User: An arginine stands beside a hydrophobic patch on the helical face of this target, a putative DNA-binding transcriptional regulator from Flavobacteriales.

The target reads: MAKKGRLSKDELLEKQELAKLIYLTEDITQKELSERTGVTEKTISKWIEEEGWAKLKRNIPLTRDELLSSWYDELAELKEFIKKKPVGQRFADFKEAQLRRSLLKDIAVLEHDSGIPGTVDVMTAFVKFIRRSDLQNAKEISHLADAFIKYKIRG

The starting minibinder reads: SRRRRRRLREEAEYLKAVIKFFASLEEDAEEALENGEQDEEELEEWLAEIRAPKSYYRNRLREVVDEL

Backbone model:
Amino acid sequence: MAKKGRLSKDELLEKQELAKLIYLTEDITQKELSERTGVTEKTISKWIEEEGWAKLKRNIPLTRDELLSSWYDELAELKEFIKKKPVGQRFADFKEAQLRRSLLKDIAVLEHDSGIPGTVDVMTAFVKFIRRSDLQNAKEISHLADAFIKYKIRG
Amino acid sequence: SRRRRRRLREEAEYLKAVIKFFASLEEDAEEALENGEQDEEELEEWLAEIRAPKSYYRNRLREVVDEL
Repeated sequence: MAKKGRLSKDELLEKQELAKLIYLTEDITQKELSERTGVTEKTISKWIEEEGWAKLKRNIPLTRDELLSSWYDELAELKEFIKKKPVGQRFADFKEAQLRRSLLKDIAVLEHDSGIPGTVDVMTAFVKFIRRSDLQNAKEISHLADAFIKYKIRG
Repeated sequence: SRRRRRRLREEAEYLKAVIKFFASLEEDAEEALENGEQDEEELEEWLAEIRAPKSYYRNRLREVVDEL
């Protein structure tokens, strides 16, 4: 609770948010963080402990791209592992099949969370609605929907 | 490389989505044609415009998946 004078309070909040950002995104000592923010090491240490920044830093999730890439890499490695088994045994055992299924499920869940399946559903419903009253317009909109799906995945 | 695989993965996601989109439009158009909902010639043209990209994207998806 940083309630001092109004100017001091606003400045302290700004410094706290800056310190939090730097702490979470960089491999930095408390001394270096103190020097860059102009806040004492004692205050930095207090914020880290009281506001749980260390726990938050440990729990920063991988980005969507990093998670997907990691899971696809695991699938590729599993595929190679199975291929290197003795001839006549080059198939997944029970645990390997379970791992493969789990990885594919995780990938499907995260790809669904991208909002792309929902976008497809809405665009499809919209084009179908337009078709009934103006088929030529539906043709035009379908091309734009295709472009929008591409934009949303890349953009 | 990691950048190439990310681009391939993004392309596969796009292709899967757009194939589903056009497949749904195809089903709707086939139903409309069967039910006589609109001009038959216009619906057949529409179906051709759906089926061509759907076929192209399916072929592209197969290629992309093989590269992953």

How should I read the comparisons?

Reply: Every structure and binding outcome here is computed, with no measurement behind it. Each variant mutates the incumbent, the best binder so far. Three-letter names denote target residues unless marked as the binder's.

User: Glutamate 13, in the binder's first helix, pairs with Arg64, hydrogen-bonds to Ser114 and touches Ile153. Would glutamate 13 to isoleucine hold the target more firmly?

Reply: No, about as firmly, by prediction. Isoleucine lies against Glu111 and Ile153, perhaps trading polar bonds for comparable packing. The start remains the incumbent.

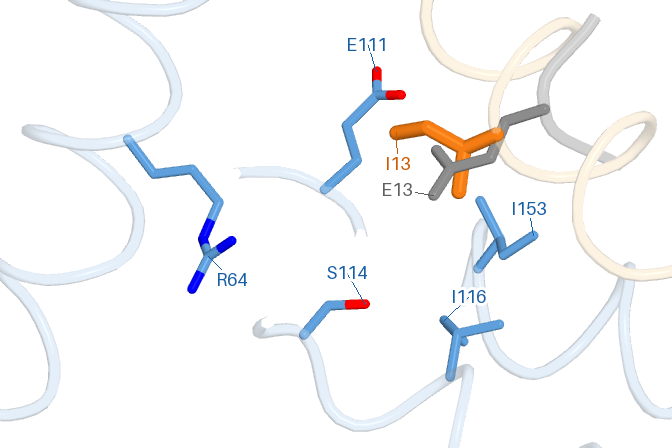
Glutamate 13 to isoleucine near Arg64, Glu111 and Ile153, with the old side chain gray, the new orange and target residues blue. Here and below, any dashes link polar atoms that lie close in one sampled model; some don't hold up in repeat predictions, and the text doesn't count them.

User: Along that helix, arginine 5 pairs with Asp73, arginine 9 meets Asp65, Leu68 and Tyr72, and phenylalanine 21 nestles among Met123, Thr124, Val127, Ser142, Ala145 and Ile149. What is the verdict on arginine 5 to lysine, arginine 9 to isoleucine and phenylalanine 21 to tyrosine?

Reply: Much looser, as modelled. The binder shifts, both salt bridges vanish, and tyrosine leaves Met123 and Val127 while bonding to Ser142's backbone. Its hydroxyl may suit this greasy pocket poorly, though no mutation is isolated.

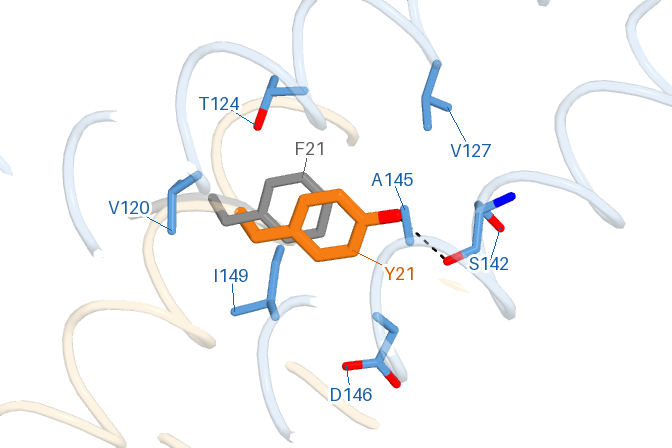
Phenylalanine 21 to tyrosine near Val127, Ser142 and Ile149, with the old binder overlaid on the new pose.

User: Lysine 16 grazes Tyr72 and Glu111, phenylalanine 22 Asp146, and second-helix leucine 43 Arg131 and Leu135. After lysine 16 to leucine, phenylalanine 22 to leucine and leucine 43 to tyrosine, is binding more or less avid?

Reply: Less avid, the prediction says. Leucine 16 finds Thr63, Arg64 and Leu110, while the other two make no lasting contact. The binder moves and loses salt bridges to Asp73 and Asp121, which may explain the decline.

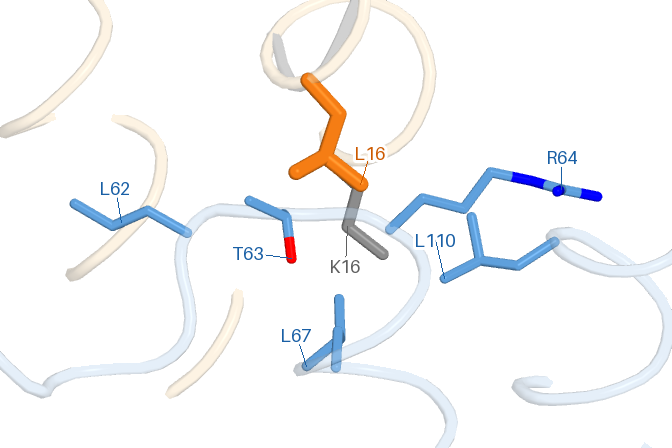
Lysine 16 to leucine near Thr63, Arg64 and Leu110, with the old binder overlaid on the new pose.

User: Glutamate 10 sits near Asp65, alanine 17 brushes Ile116, Val120 and Ile149, and second-helix tyrosine 57 hydrogen-bonds to Asp146. Do glutamate 10 to leucine, alanine 17 to glycine and tyrosine 57 to lysine do anything to binding?

Reply: Yes, they strengthen predicted binding, and this variant becomes the incumbent. Leucine rests against Ile153, glycine makes little contact, and lysine forms a salt bridge with Asp146. Removing a like-charge repulsion and adding a charge pair could both help, but the credit is shared.

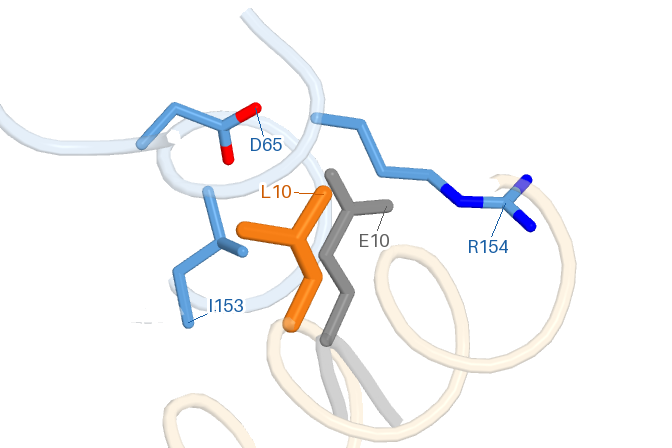
Glutamate 10 to leucine, with Asp65, Ile153 and Arg154.

User: Second-helix tryptophan 46 covers Val127, Leu135, Ala138, Lys139 and Ser142. Up, down or flat after tryptophan 46 to tyrosine, with the reversions glycine 17 to alanine and lysine 57 to tyrosine?

Reply: Flat in the model, so the incumbent stays. Tyrosine 46 exchanges Val127 and Ser142 for Arg131, alanine adds faint contacts, and position 57 returns to hydrogen-bonding with Asp146. Opposing effects could be cancelling.

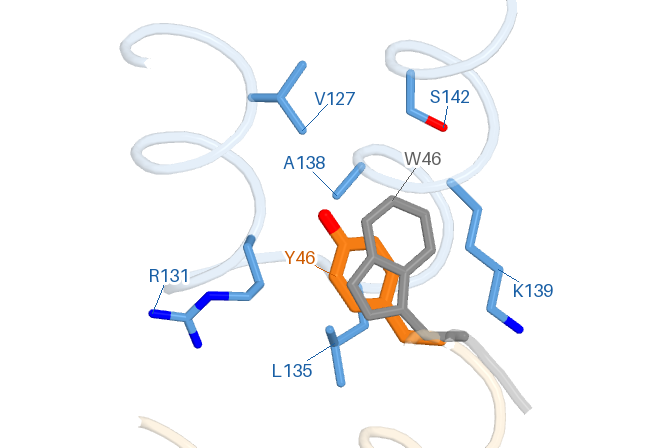
Tryptophan 46 to tyrosine near Val127, Arg131 and Leu135.

User: Valine 65, late in the second helix, only skims Lys79. Does valine 65 to glycine weaken binding?

Reply: No, predicted binding looks unaffected. Light contacts with Lys79 and Tyr72 disappear, suggesting that this end of the binder contributes little.

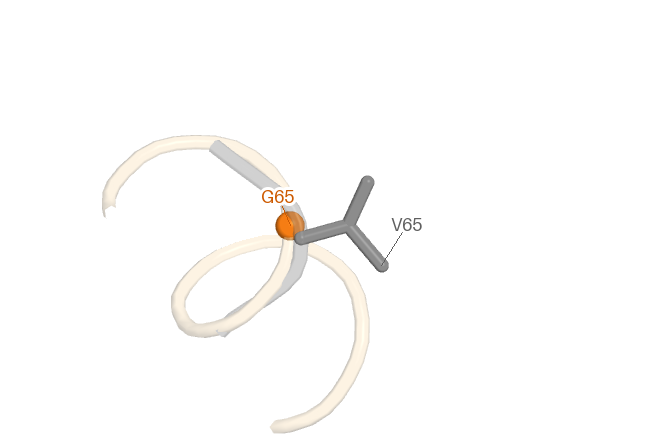
Valine 65 to glycine, with the old binder overlaid on the new pose and no target residue close enough to draw.

User: Arginine 9 pairs with Asp65, alanine 12 has no steady partner, and glycine 17 skims Ile116 and Val120. Would arginine 9 to glutamate, alanine 12 to lysine and glycine 17 to alanine give a firmer hold?

Reply: No, the computed hold is similar. Neither new charge engages the target, and alanine touches only lightly. Several salt bridges go, so they are probably dispensable.

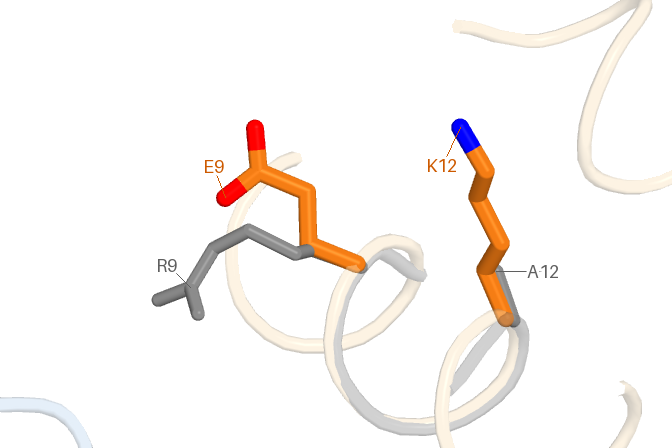
Arginine 9 to glutamate and alanine 12 to lysine, with the old binder overlaid on the new pose and no target residue close enough to draw.

User: First-helix leucine 25 touches Val127, loop glutamine 38 hydrogen-bonds to Arg131, and aspartate 66's backbone bonds to Lys79. Tighter, looser or the same with leucine 25 to isoleucine, glutamine 38 to asparagine and aspartate 66 to arginine?

Reply: The same, as predicted. Isoleucine keeps Val127 and adds Thr124, asparagine keeps the Arg131 hydrogen bonds, and the backbone bond survives. The essential chemistry seems preserved.

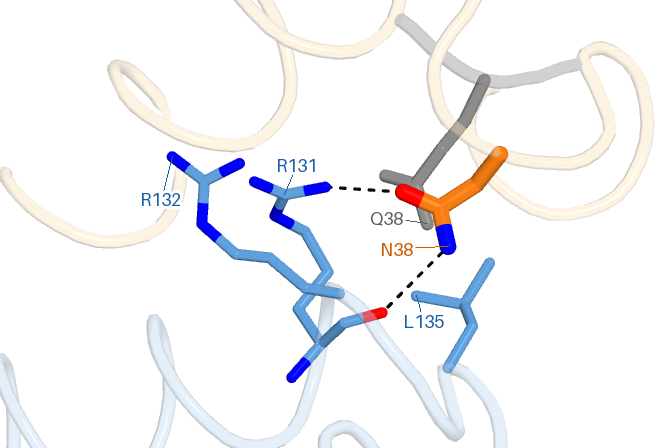
Glutamine 38 to asparagine, with Arg131, Arg132 and Leu135.

User: Arginine 5 pairs with Asp73, leucine 10 meets Ile153, and aspartate 66 reaches Lys79. Is binding more or less avid after arginine 5 to alanine, leucine 10 to glycine and aspartate 66 to serine?

Reply: Apparently neither, in the model. All three contacts fade or vanish, which suggests that even leucine 10's packing is not essential.

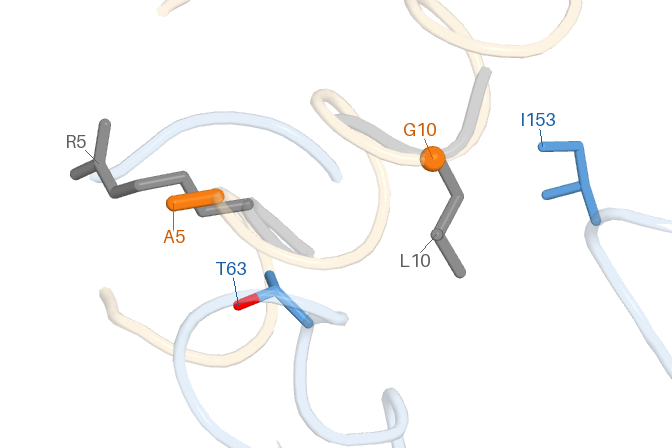
Arginine 5 to alanine and leucine 10 to glycine near Thr63 and Ile153, with the old binder overlaid on the new pose.

User: Phenylalanine 21 fills the pocket lined by Met123, Val127 and Ala145. Does phenylalanine 21 to threonine do anything?

Reply: Yes, it weakens predicted binding. Threonine hydrogen-bonds to Thr124 but gives up the ring's packing. One polar bond seems poor compensation for an emptied hydrophobic pocket.

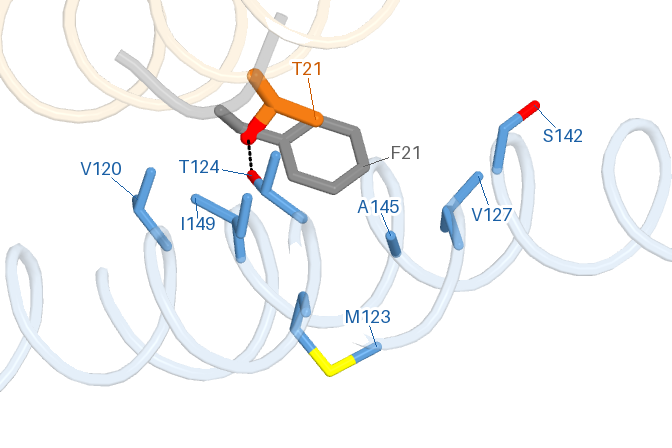
Phenylalanine 21 to threonine among Met123, Thr124, Val127 and Ala145.

User: Leucine 43 lightly touches Arg131 and Leu135. Up, down or flat after leucine 43 to methionine?

Reply: Flat, by prediction. Methionine leans on Arg131, while the binder's Glu37 loses a salt bridge to Arg132. Either hydrophobic side chain seems adequate here.

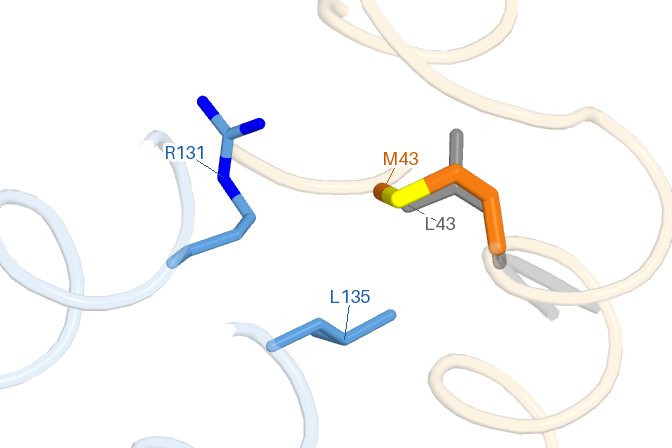
Leucine 43 to methionine beside Arg131 and Leu135.

User: Tryptophan 46 still spans Val127, Leu135, Ala138, Lys139 and Ser142. Does tryptophan 46 to tyrosine alone weaken binding?

Reply: No, it strengthens modelled binding, giving a new incumbent. Tyrosine contacts Arg131, Leu135, Ala138 and Lys139. The binder's Gln38 and Leu43 settle against Leu135, and that glutamine also bonds to Arg132's backbone. The smaller ring may let its neighbors fit better. Earlier, the accompanying reversions may have masked this gain.

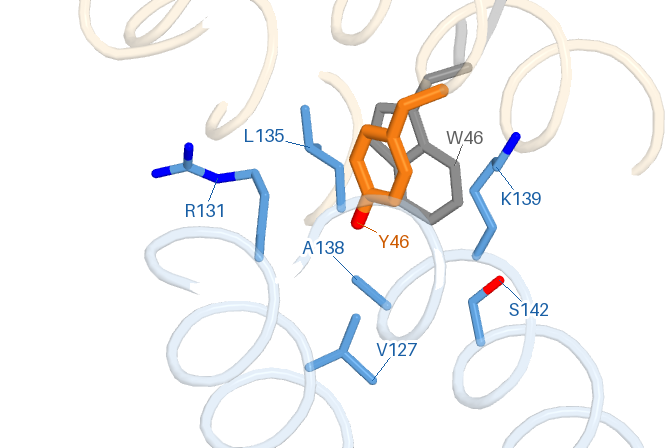
Tryptophan 46 to tyrosine among Arg131, Leu135, Ala138 and Lys139.

User: First-helix tyrosine 14 bonds to Asp146 and touches Ile149, Lys150 and Ile153. Phenylalanine 21 occupies its pocket, and second-helix glutamate 49 meets Lys139 and His143. Would tyrosine 14 to glutamine, phenylalanine 21 to tryptophan and glutamate 49 to arginine hold more firmly?

Reply: No, far less firmly in the prediction, which yields no reliable binding arrangement. Lost aromatic packing, an overfilled pocket and repulsion from Lys139 are all possible, but cannot be separated.

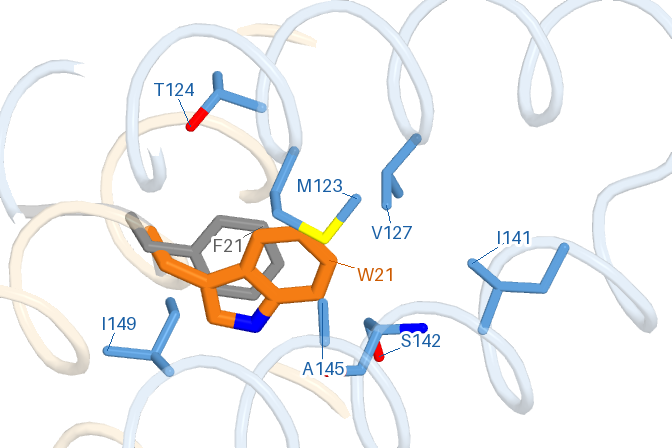
Phenylalanine 21 to tryptophan near Met123, Val127 and Ile149, with the variant overlaid on the earlier pose.

User: Lysine 16 grazes Glu111, aspartate 28 touches Lys128 and pairs with Arg131, and tyrosine 46 covers Leu135 and Ala138. What is the verdict on lysine 16 to glutamate, aspartate 28 to glutamate and tyrosine 46 to lysine?

Reply: Much looser, as computed, and the binder cannot be placed with confidence. Replacing a ring with a positive charge between Arg131 and Lys139 is a plausible cause, though the other mutations may contribute.

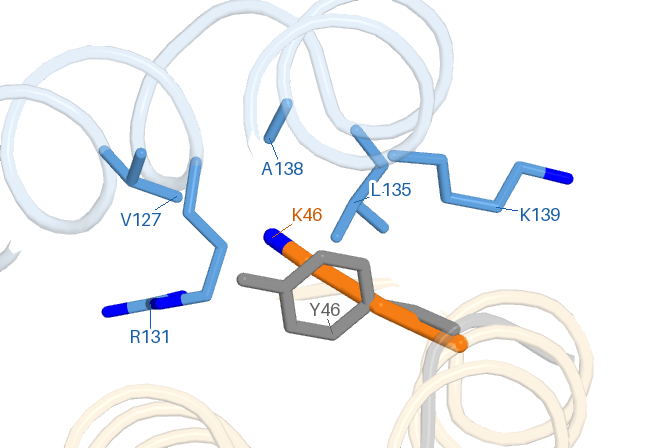
Tyrosine 46 to lysine near Arg131, Leu135 and Lys139, with the variant overlaid on the earlier pose.

User: Leucine 25 rests against Val127. After leucine 25 to aspartate, is binding more or less avid?

Reply: Less avid, the model suggests. Aspartate pairs with Arg131 and hydrogen-bonds to Ser142, but the Val127 contact goes, and the binder's Asp28 and Glu37 lose their bridges to Arg131. The new charge probably displaces existing partners while sacrificing hydrophobic cover.

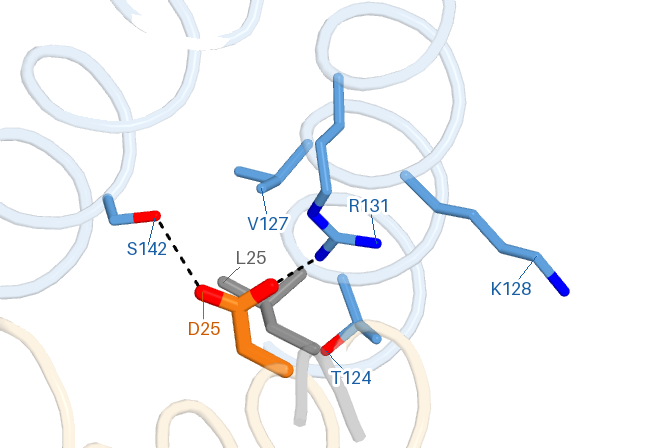
Leucine 25 to aspartate near Val127, Arg131 and Ser142.

User: Arginine 6 pairs with Asp65, alanine 29 brushes Arg131, and glutamate 49 meets Lys139 and His143. Do arginine 6 to methionine, alanine 29 to leucine and glutamate 49 to proline affect binding?

Reply: Yes, they greatly weaken it in the prediction. Methionine has no steady partner, leucine meets Arg131, and proline only skims Lys139. Proline may disrupt the second helix, although its effect is not isolated.

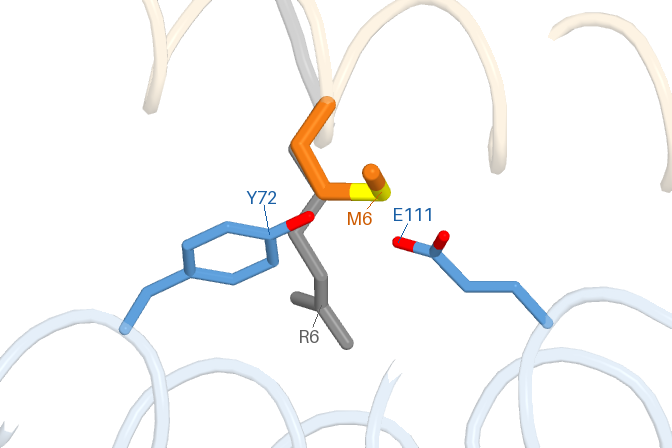
Arginine 6 to methionine, with Tyr72 and Glu111 drawn and the old binder overlaid on the new pose.

User: Glutamate 49 lies against Lys139 and hydrogen-bonds to His143. Up, down or flat after glutamate 49 to asparagine?

Reply: Flat, as modelled. Asparagine keeps Lys139 but loses His143, so neither that bond nor the negative charge seems necessary.

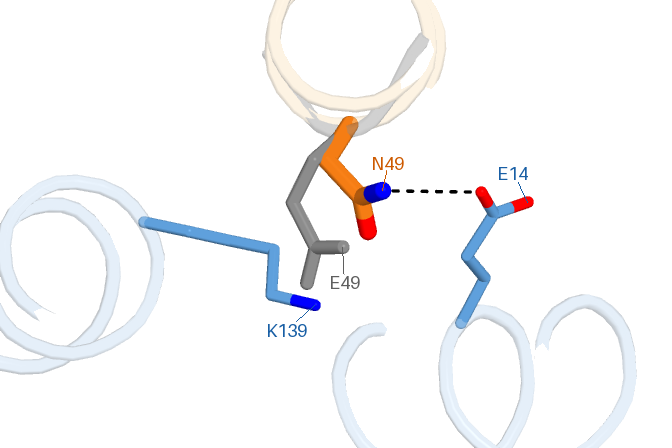
Glutamate 49 to asparagine, with the target's Glu14 and Lys139 drawn and the old binder overlaid on the new pose.

User: Which design comes out best?

Reply: The incumbent carrying glutamate 10 to leucine, alanine 17 to glycine, tryptophan 46 to tyrosine and tyrosine 57 to lysine. It is predicted to bind better than the start, through a confidently modelled interface.

Its sequence is: SRRRRRRLRLEAEYLKGVIKFFASLEEDAEEALENGEQDEEELEEYLAEIRAPKSYKRNRLREVVDEL

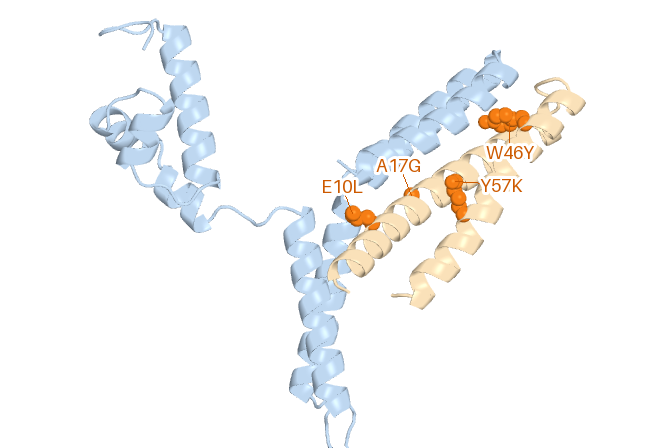
The final complex, with the target pale blue, the binder pale orange and side chains differing from the start as orange spheres.

User: What does this target want from a binder?

Reply: The predictions favor a hydrophobic center: phenylalanine at binder position 21 in the pocket of Met123, Val127, Ala145 and Ile149, leucine or isoleucine at 25 against Val127, and tyrosine at 46 over Leu135 and Ala138. Around it, the best design offers acids at 28 and 37 and an amide at 38 to Arg131, plus tyrosine 14 and lysine 57 to Asp146, though none of these is tested alone. Binder positions 5, 9, 13, 65 and 66 appear more forgiving.

The predictions disfavor a small polar residue at 21 or an acid at 25, even when new polar bonds form. Larger rings at 21, lysine at 46, and arginine or proline at 49 are also suspect, although they appear only alongside other mutations.